# Design review: a minibinder for the molybdopterin synthase sulfur carrier subunit

The binder covers a patch of β-strands on the molybdopterin synthase sulfur carrier subunit from Gammaproteobacteria. Phenylalanine, alanine and valine give the patch a nonpolar middle, while arginines, an aspartate and a glutamine lie around it. The 82-residue minibinder meets this surface with two helices and the loop between them.

Target sequence: MIRVFLPSQLDDYTDRVRELEMELSAEEGKLLVLADVIAELERRYKGVAFRIVDEHGNIRRHIAMFVGDTMVRTLDAPLTGNSRVQIVGALSGG

Starting binder sequence: PPPLTPEERRELLALARSIIRLAAEEDPEAGAGILGDFVKTHQVSDGNRLDILAIVREEVPDPALARELARVVNEAYAEMLQ

Predicted starting complex, target first:
Amino acid sequence: MIRVFLPSQLDDYTDRVRELEMELSAEEGKLLVLADVIAELERRYKGVAFRIVDEHGNIRRHIAMFVGDTMVRTLDAPLTGNSRVQIVGALSGG
Amino acid sequence: PPPLTPEERRELLALARSIIRLAAEEDPEAGAGILGDFVKTHQVSDGNRLDILAIVREEVPDPALARELARVVNEAYAEMLQ
């Protein structure tokens, strides 16, 4: 189970869910990556991915993402089926 | 809420350190904003606040930036208590 922690600024998209679990497995010959987590978040909560990642796949400037206790810079960051993913930061607008 | 376990506290502080390094090494404005939101969203305790301030002092060589980050942490903590 991957555990995902979300910033409160996403509450309107997630109906105030701030912690969730996902069961993901890599496709044949591939590693699980942070992009897989973002895709699952968007599947569960329409519109949430664009608030934290831009249309080019870049993490937005005022968002930080962590796998375990390590800040990651790209959605290619590898993770395991038991990773903790934390998303922190301010969203534009009120 | 229950107090953090030692492992949870260690992870909290590791995240804070990474954000502080982002501010010091790459993007002061983004790092400061993220740090403030981190304090509020993780409901940082008074003891955790002091630990985070110690990390700012340790990791941030520019005194002006260190003072700014300390101000951000303390302001976010005060806002969280309201």
């Amino acid at each position: 189970m991957i555990r995902v922690f979300l910033p409160s600024q996403l509450d309107d998209y997630t109906d105030r869910v701030r912690e969730l679990e996902m069961e993901l497995s890599a496709e044949e010959g591939k590693l699980l990556v942070l992009a897989d987590v973002i895709a699952e978040l968007e599947r569960r909560y329409k519109g949430v991915a664009f608030r934290i990642v831009d249309e080019h796949g870049n993490i937005r400037r005022h968002i930080a993402m962590f796998v375990g206790d390590t800040m990651v810079r790209t959605l290619d960051a590898p993770l395991t089926g038991n990773s903790r993913v934390q998303i922190v930061g301010a969203l534009s607008g009120g | 809420p229950p107090p953090l376990t030692p492992e949870e506290r260690r992870e909290l502080l590791a995240l804070a350190r990474s954000i502080i390094r982002l501010a010091a090494e790459e993007d002061p404005e983004a790092g400061a904003g993220i740090l403030g939101d981190f304090v509020k969203t993780h409901q940082v305790s008074d003891g955790n606040r002091l630990d985070i301030l110690a990390i700012v002092r340790e990791e941030v060589p520019d005194p002006a930036l260190a003072r700014e980050l300390a101000r951000v942490v303390n302001e976010a903590y005060a806002e969280m208590l309201q």

All structures and binding outcomes here come from computation, and none from experiment. Each step makes one swap in the working design, the best binder up to that point.

## 1. Asp37Glu

Asp37, on the binder's second helix, rests against target Gly89 and Ala90 and hydrogen-bonds to the Ala90 backbone. The predicted effect of glutamate is positive, and the swap is kept. Glu37 bonds to target Ser8 and lies along Val88, Gly89 and Leu91. The extra methylene probably gives the same charge a more useful reach.

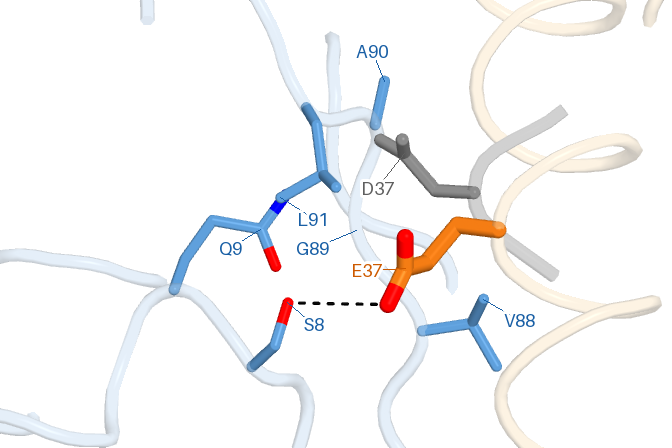
Asp37Glu, with the old side chain gray, the new one orange, and target residues including Ser8, Gly89 and Ala90 blue. Dashes in these pictures mark polar contacts in a single prediction; only those that persist from model to model count as bonds in the text.

## 2. Phe38Val

Binder Phe38, on helix 2, only grazes target Val88. Valine has a negative predicted effect, so phenylalanine stays. Val38 does sit against Val88, and binder Ile34 gains target Gly89, so the contacts do not explain the loss. Valine's lower helix propensity may contribute.

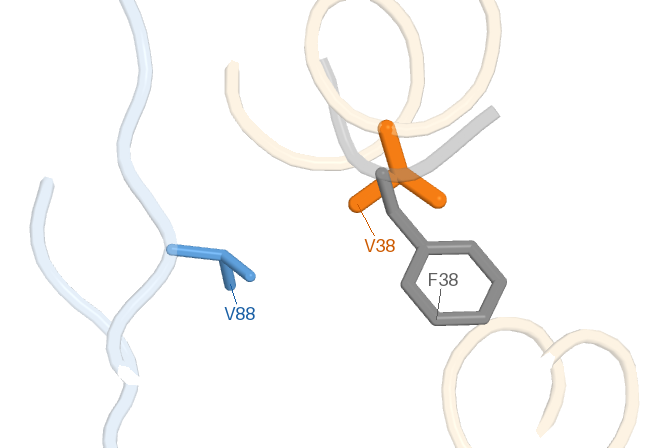
Phe38Val beside target Val88.

## 3. Ala30Val

Ala30, early in helix 2, lies against target Arg61. This swap comes out neutral and is not adopted. Val30 touches both Arg61 and His62 of the target, and binder Leu15 gains target Gln86, but binder Ile34 loses His62. The gains and the loss may simply cancel.

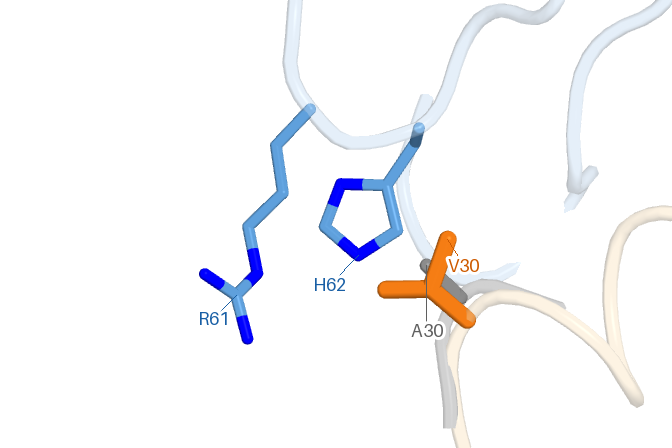
Ala30Val with target Arg61 and His62.

## 4. Glu37Leu

Binder Glu37 bonds to target Ser8 and contacts Val88, Gly89 and Leu91. With leucine, the predicted effect is strongly negative. The variant has no reliably modelled placement on the target and is dropped. Leucine offers similar bulk without a carboxylate, which suggests that the polar tip matters here.

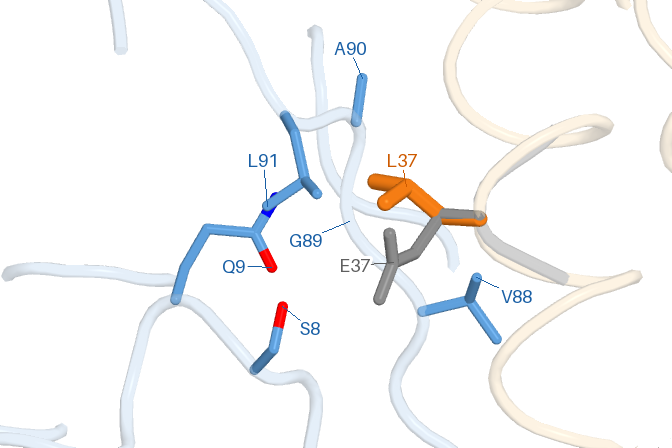
Glu37Leu overlaid on the working design's pose, near target Ser8, Gln9 and Val88.

## 5. Leu22Met

On helix 1, Leu22 makes only marginal contact with target Met71. The predicted effect is negative, and leucine remains. Met22 settles against Met71, so contact alone does not account for the result. Ordering a more flexible side chain may cost more than it returns.

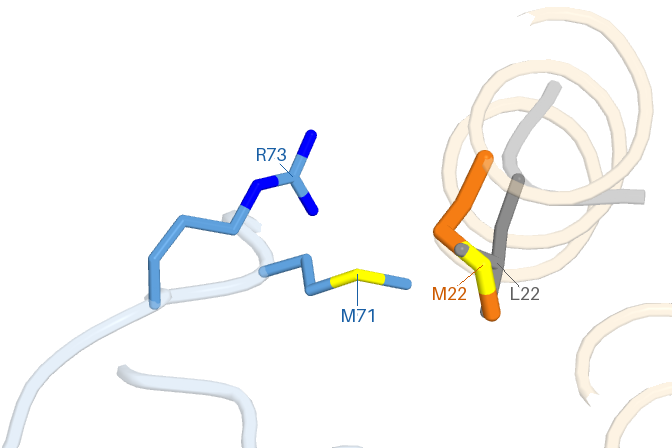
Leu22Met near target Met71 and Arg73.

## 6. Glu26Tyr

Glu26 ends helix 1 with a salt bridge to target Arg73. Tyrosine is set aside, as its predicted effect is negative. The ring only brushes Arg73, and although binder Leu22 gains contact with target Met71, that apparently cannot replace the charge pair.

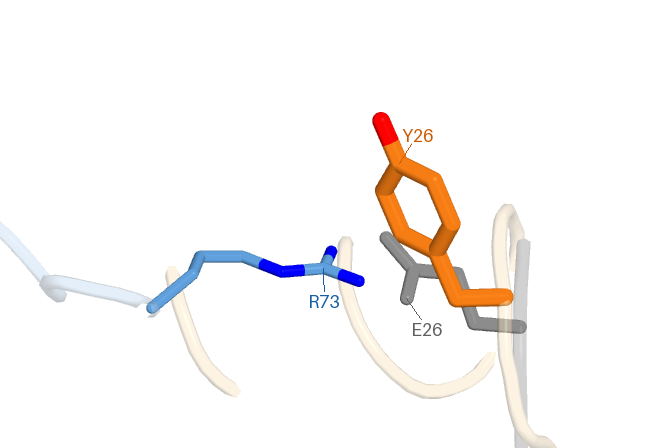
Glu26Tyr next to target Arg73.

## 7. Glu29Asp

Glu29, on helix 2, forms a salt bridge with target Arg61. Shortening it leaves the prediction essentially unchanged, and glutamate stays. Asp29 hardly reaches Arg61, and binder Glu37 loses its bond to target Ser8. Binder Asp27 also pairs with Arg61, which may cushion the change.

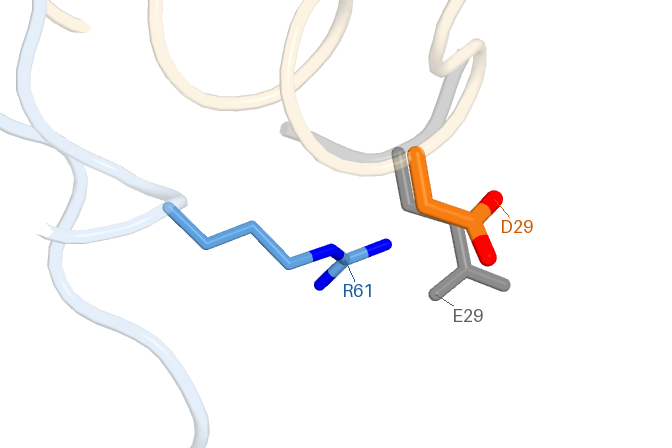
Glu29Asp with target Arg61.

## 8. His42Asp

His42, farther along helix 2, hydrogen-bonds to target Gln86. Here the predicted effect is negative, so histidine is retained. Asp42 also bonds to Gln86, leaving no clear cause in the contacts. A carboxylate may be costlier to strip of water at this site.

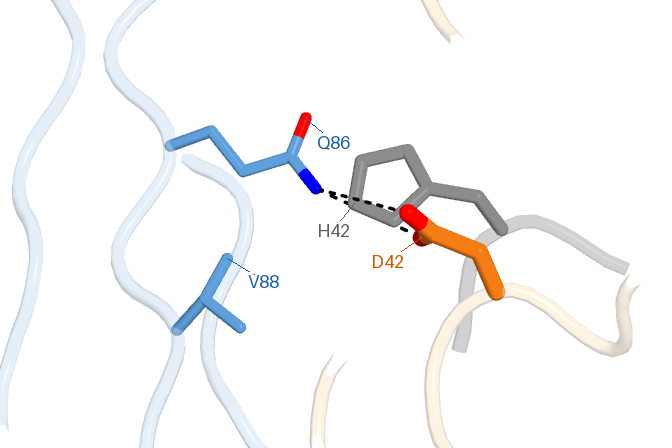
His42Asp near target Gln86 and Val88.

## 9. Ala30Gln

The small side chain of binder Ala30 meets target Arg61. Glutamine brings a strongly negative predicted effect and is discarded. Gln30 bonds to the Arg61 backbone, but binder Glu29 loses its salt bridge to that residue, and binder Ile34 loses target His62 and Val88. Since valine is tolerated, the longer polar chain probably makes its bond at its neighbours' expense.

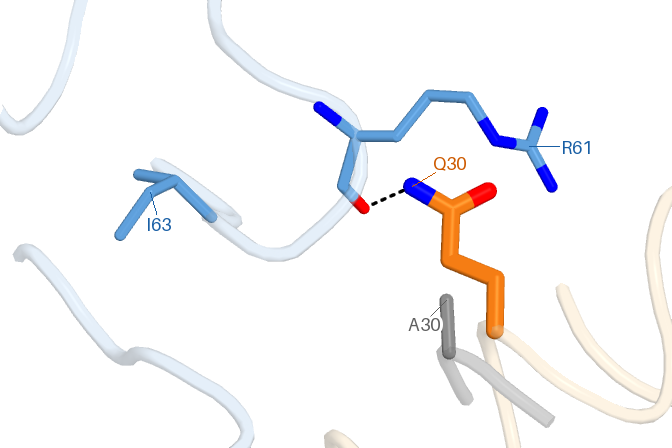
Ala30Gln with target Arg61 and Ile63.

## 10. Ile34Asn

Ile34, in the middle of helix 2, nestles against target His62, Ala64 and Val88. The predicted effect is sharply negative, and isoleucine stays. No dependable bound structure emerges. A plausible reading is that a smaller, polar amide cannot cover this largely nonpolar patch as isoleucine does.

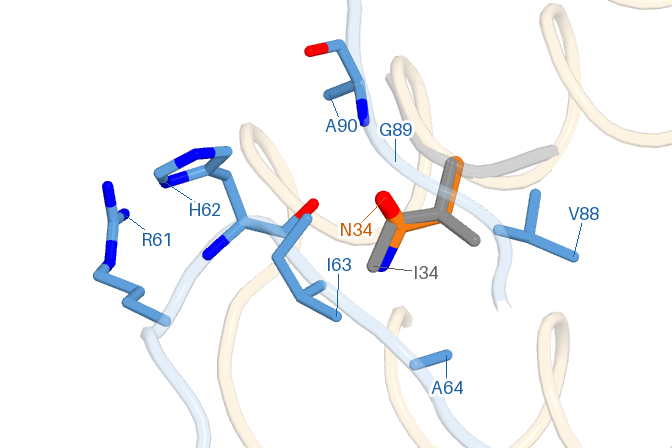
Ile34Asn overlaid on the working design's pose, among target His62, Ala64 and Val88.

## 11. Glu37Phe

Binder Glu37 spans from target Ser8 to the stretch around Gly89. For phenylalanine the predicted effect is negative by a wide margin, so glutamate remains. The complex cannot be modelled with confidence. Both nonpolar replacements behave alike, pointing to a need for charge or hydrogen bonding here.

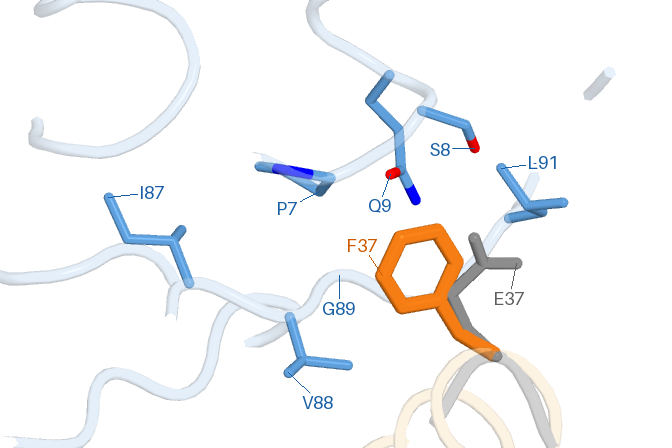
Glu37Phe overlaid on the working design's pose, near target Ser8, Gln9 and Gly89.

## 12. Thr41Gln

Thr41, on helix 2, has no consistent contact with the target. Glutamine has a positive predicted effect and joins the working design. Gln41 touches target Pro7 and Val88 and bonds to the Ile87 backbone. Meanwhile, binder Glu37 switches its bond from target Ser8 to Gln9, and binder Ile34 loses Val88. The gain likely comes from bringing an idle position into the interface.

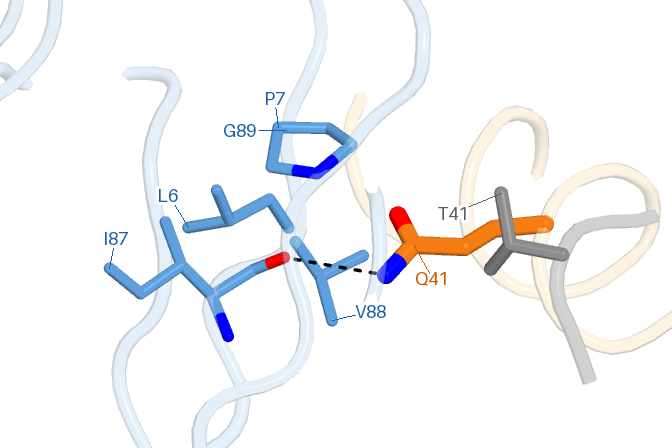
Thr41Gln with target Pro7, Ile87 and Val88.

## 13. Ile19Trp

Ile19, on helix 1, sits against target Phe66. A large negative predicted effect rules out tryptophan, and no trustworthy binding arrangement is found. Both residues are hydrophobic, so size is the likely problem: the indole may not fit between helix and sheet.

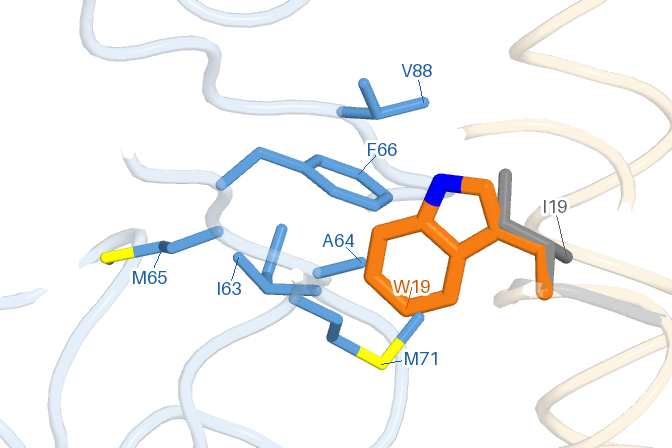
Ile19Trp overlaid on the working design's pose, near target Ala64, Phe66 and Met71.

## 14. Leu15Lys

Leu15, also on helix 1, contacts target Phe66 and Asp69. The predicted effect is positive, and lysine is carried forward. Lys15 keeps both contacts and adds a hydrogen bond to target Gln86. Binder Glu11 and Ile19 pick up target Asp69 and Met71, respectively, while binder Phe38 leaves target Val88. Lysine's hydrocarbon stem probably stands in for leucine while its amine suits the polar rim.

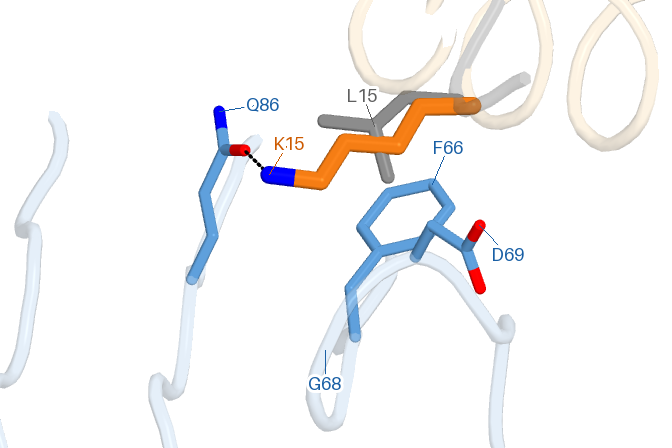
Leu15Lys with target Phe66, Asp69 and Gln86.

## 15. Pro61Arg

Binder Pro61 lies in a loop with no lasting target contact. The swap is neutral in the prediction and is left out. The new arginine finds no steady partner either, as expected for a position outside the interface.

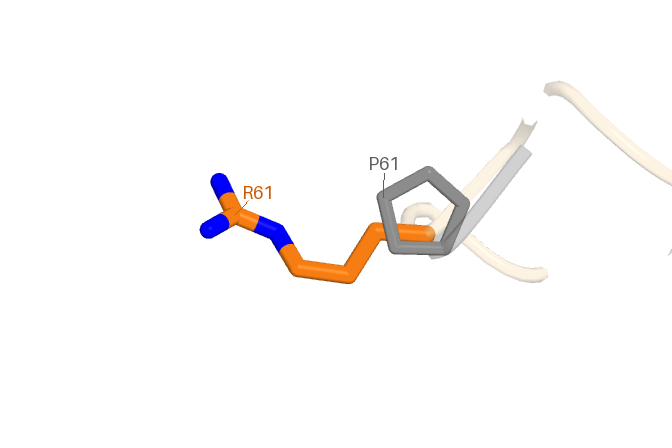
Pro61Arg in the binder, with no target residue close enough to draw.

## 16. Gln41Met

Binder Gln41 now bonds to the backbone of target Ile87 and touches Val88. Methionine makes no appreciable predicted difference, so glutamine stays. Met41 contacts target Phe5, Leu6, Gln86 and Val88, while a salt bridge from binder Arg10 to target Asp69 disappears. Broader packing may offset the lost polar interactions.

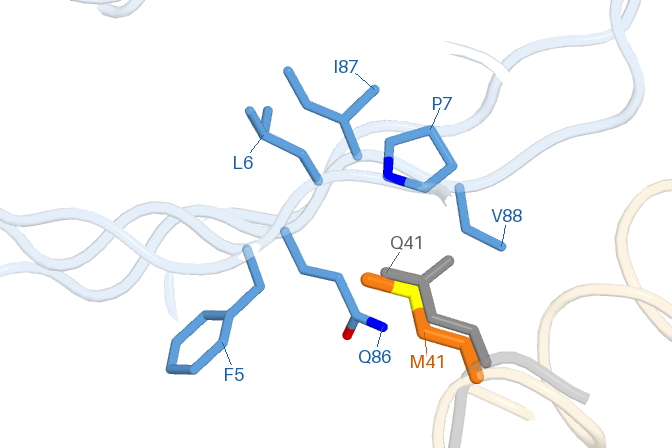
Gln41Met among target Phe5, Leu6, Gln86 and Val88.

## 17. Lys15Tyr

Binder Lys15 lies across target Phe66 and Asp69 and bonds to Gln86. Tyrosine's predicted effect is heavily negative, and lysine is kept. Tyr15 retains the packing but bonds instead to target Arg84 and the Gly68 backbone. Binder Ile19 loses target Met71, and binder His42 loses its bond to Gln86, though binder Gln41 gains one. The rigid ring may unsettle a fit that leucine and lysine both allow.

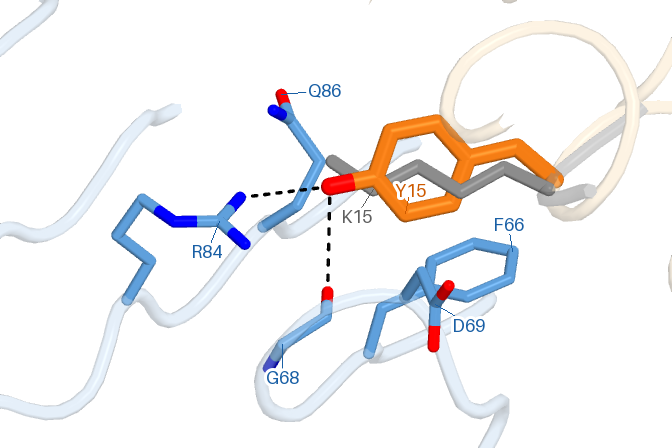
Lys15Tyr with target Phe66, Gly68, Asp69, Arg84 and Gln86.

## 18. Gln41Ile

Binder Gln41 reaches target Val88 and the Ile87 backbone. The predicted effect of isoleucine is neutral, and the working design is unchanged. Ile41 only skims target Gln86 and Val88. Binder Ile34 and Glu37 gain Val88 but lose target Ile63 and Gln9, respectively, and binder Arg10 loses its salt bridge. With methionine and isoleucine both matching glutamine, the backbone bond looks dispensable, and the contacts do not fully explain the advantage over threonine.

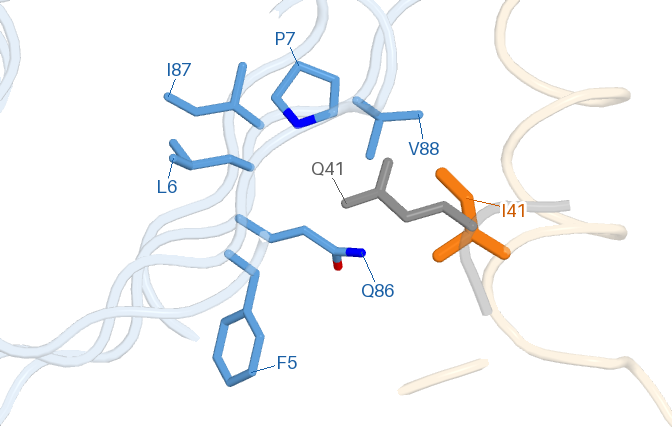
Gln41Ile near target Gln86, Ile87 and Val88.

## What this target wants from a binder

The best design in the series carries Asp37Glu + Thr41Gln + Leu15Lys, and its predicted binding is far better than that of the start.

Final binder sequence: PPPLTPEERRELLAKARSIIRLAAEEDPEAGAGILGEFVKQHQVSDGNRLDILAIVREEVPDPALARELARVVNEAYAEMLQ

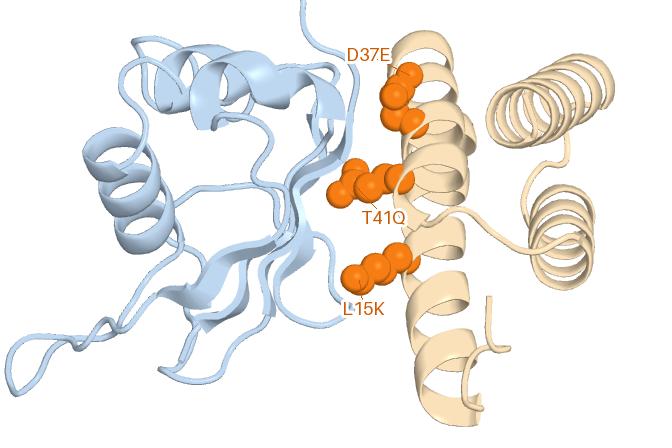
The final complex, with the target pale blue, the binder pale orange, and the side chains that differ from the start as orange spheres.

In the confidently modelled final interface, binder Ile19 covers target Phe66 and Met71, and binder Ile34 covers target His62, Ile63 and Ala64. The predictions favor medium-sized nonpolar side chains at both positions, with a compact alanine or valine at binder position 30.

Around that centre, they favor polar side chains with reach: binder Lys15 toward target Asp69 and Gln86, Glu26 toward target Arg73, Glu37 toward target Ser8 or Gln9, and His42 toward target Gln86. Binder position 41 accepts glutamine, methionine or isoleucine, and position 29 takes either acid. Binder Arg10, Glu11 and Asp27 form modelled salt bridges with target Asp69, Arg84 and Arg61, respectively, though no step tests them.

The swaps the predictions most disfavor put an aromatic ring at binder position 15 or 19, glutamine at 30, asparagine at 34, or a nonpolar residue at 37. They also prefer Leu22 and Phe38 to replacements that touch the target more closely, so an added contact is best judged by how the whole design responds.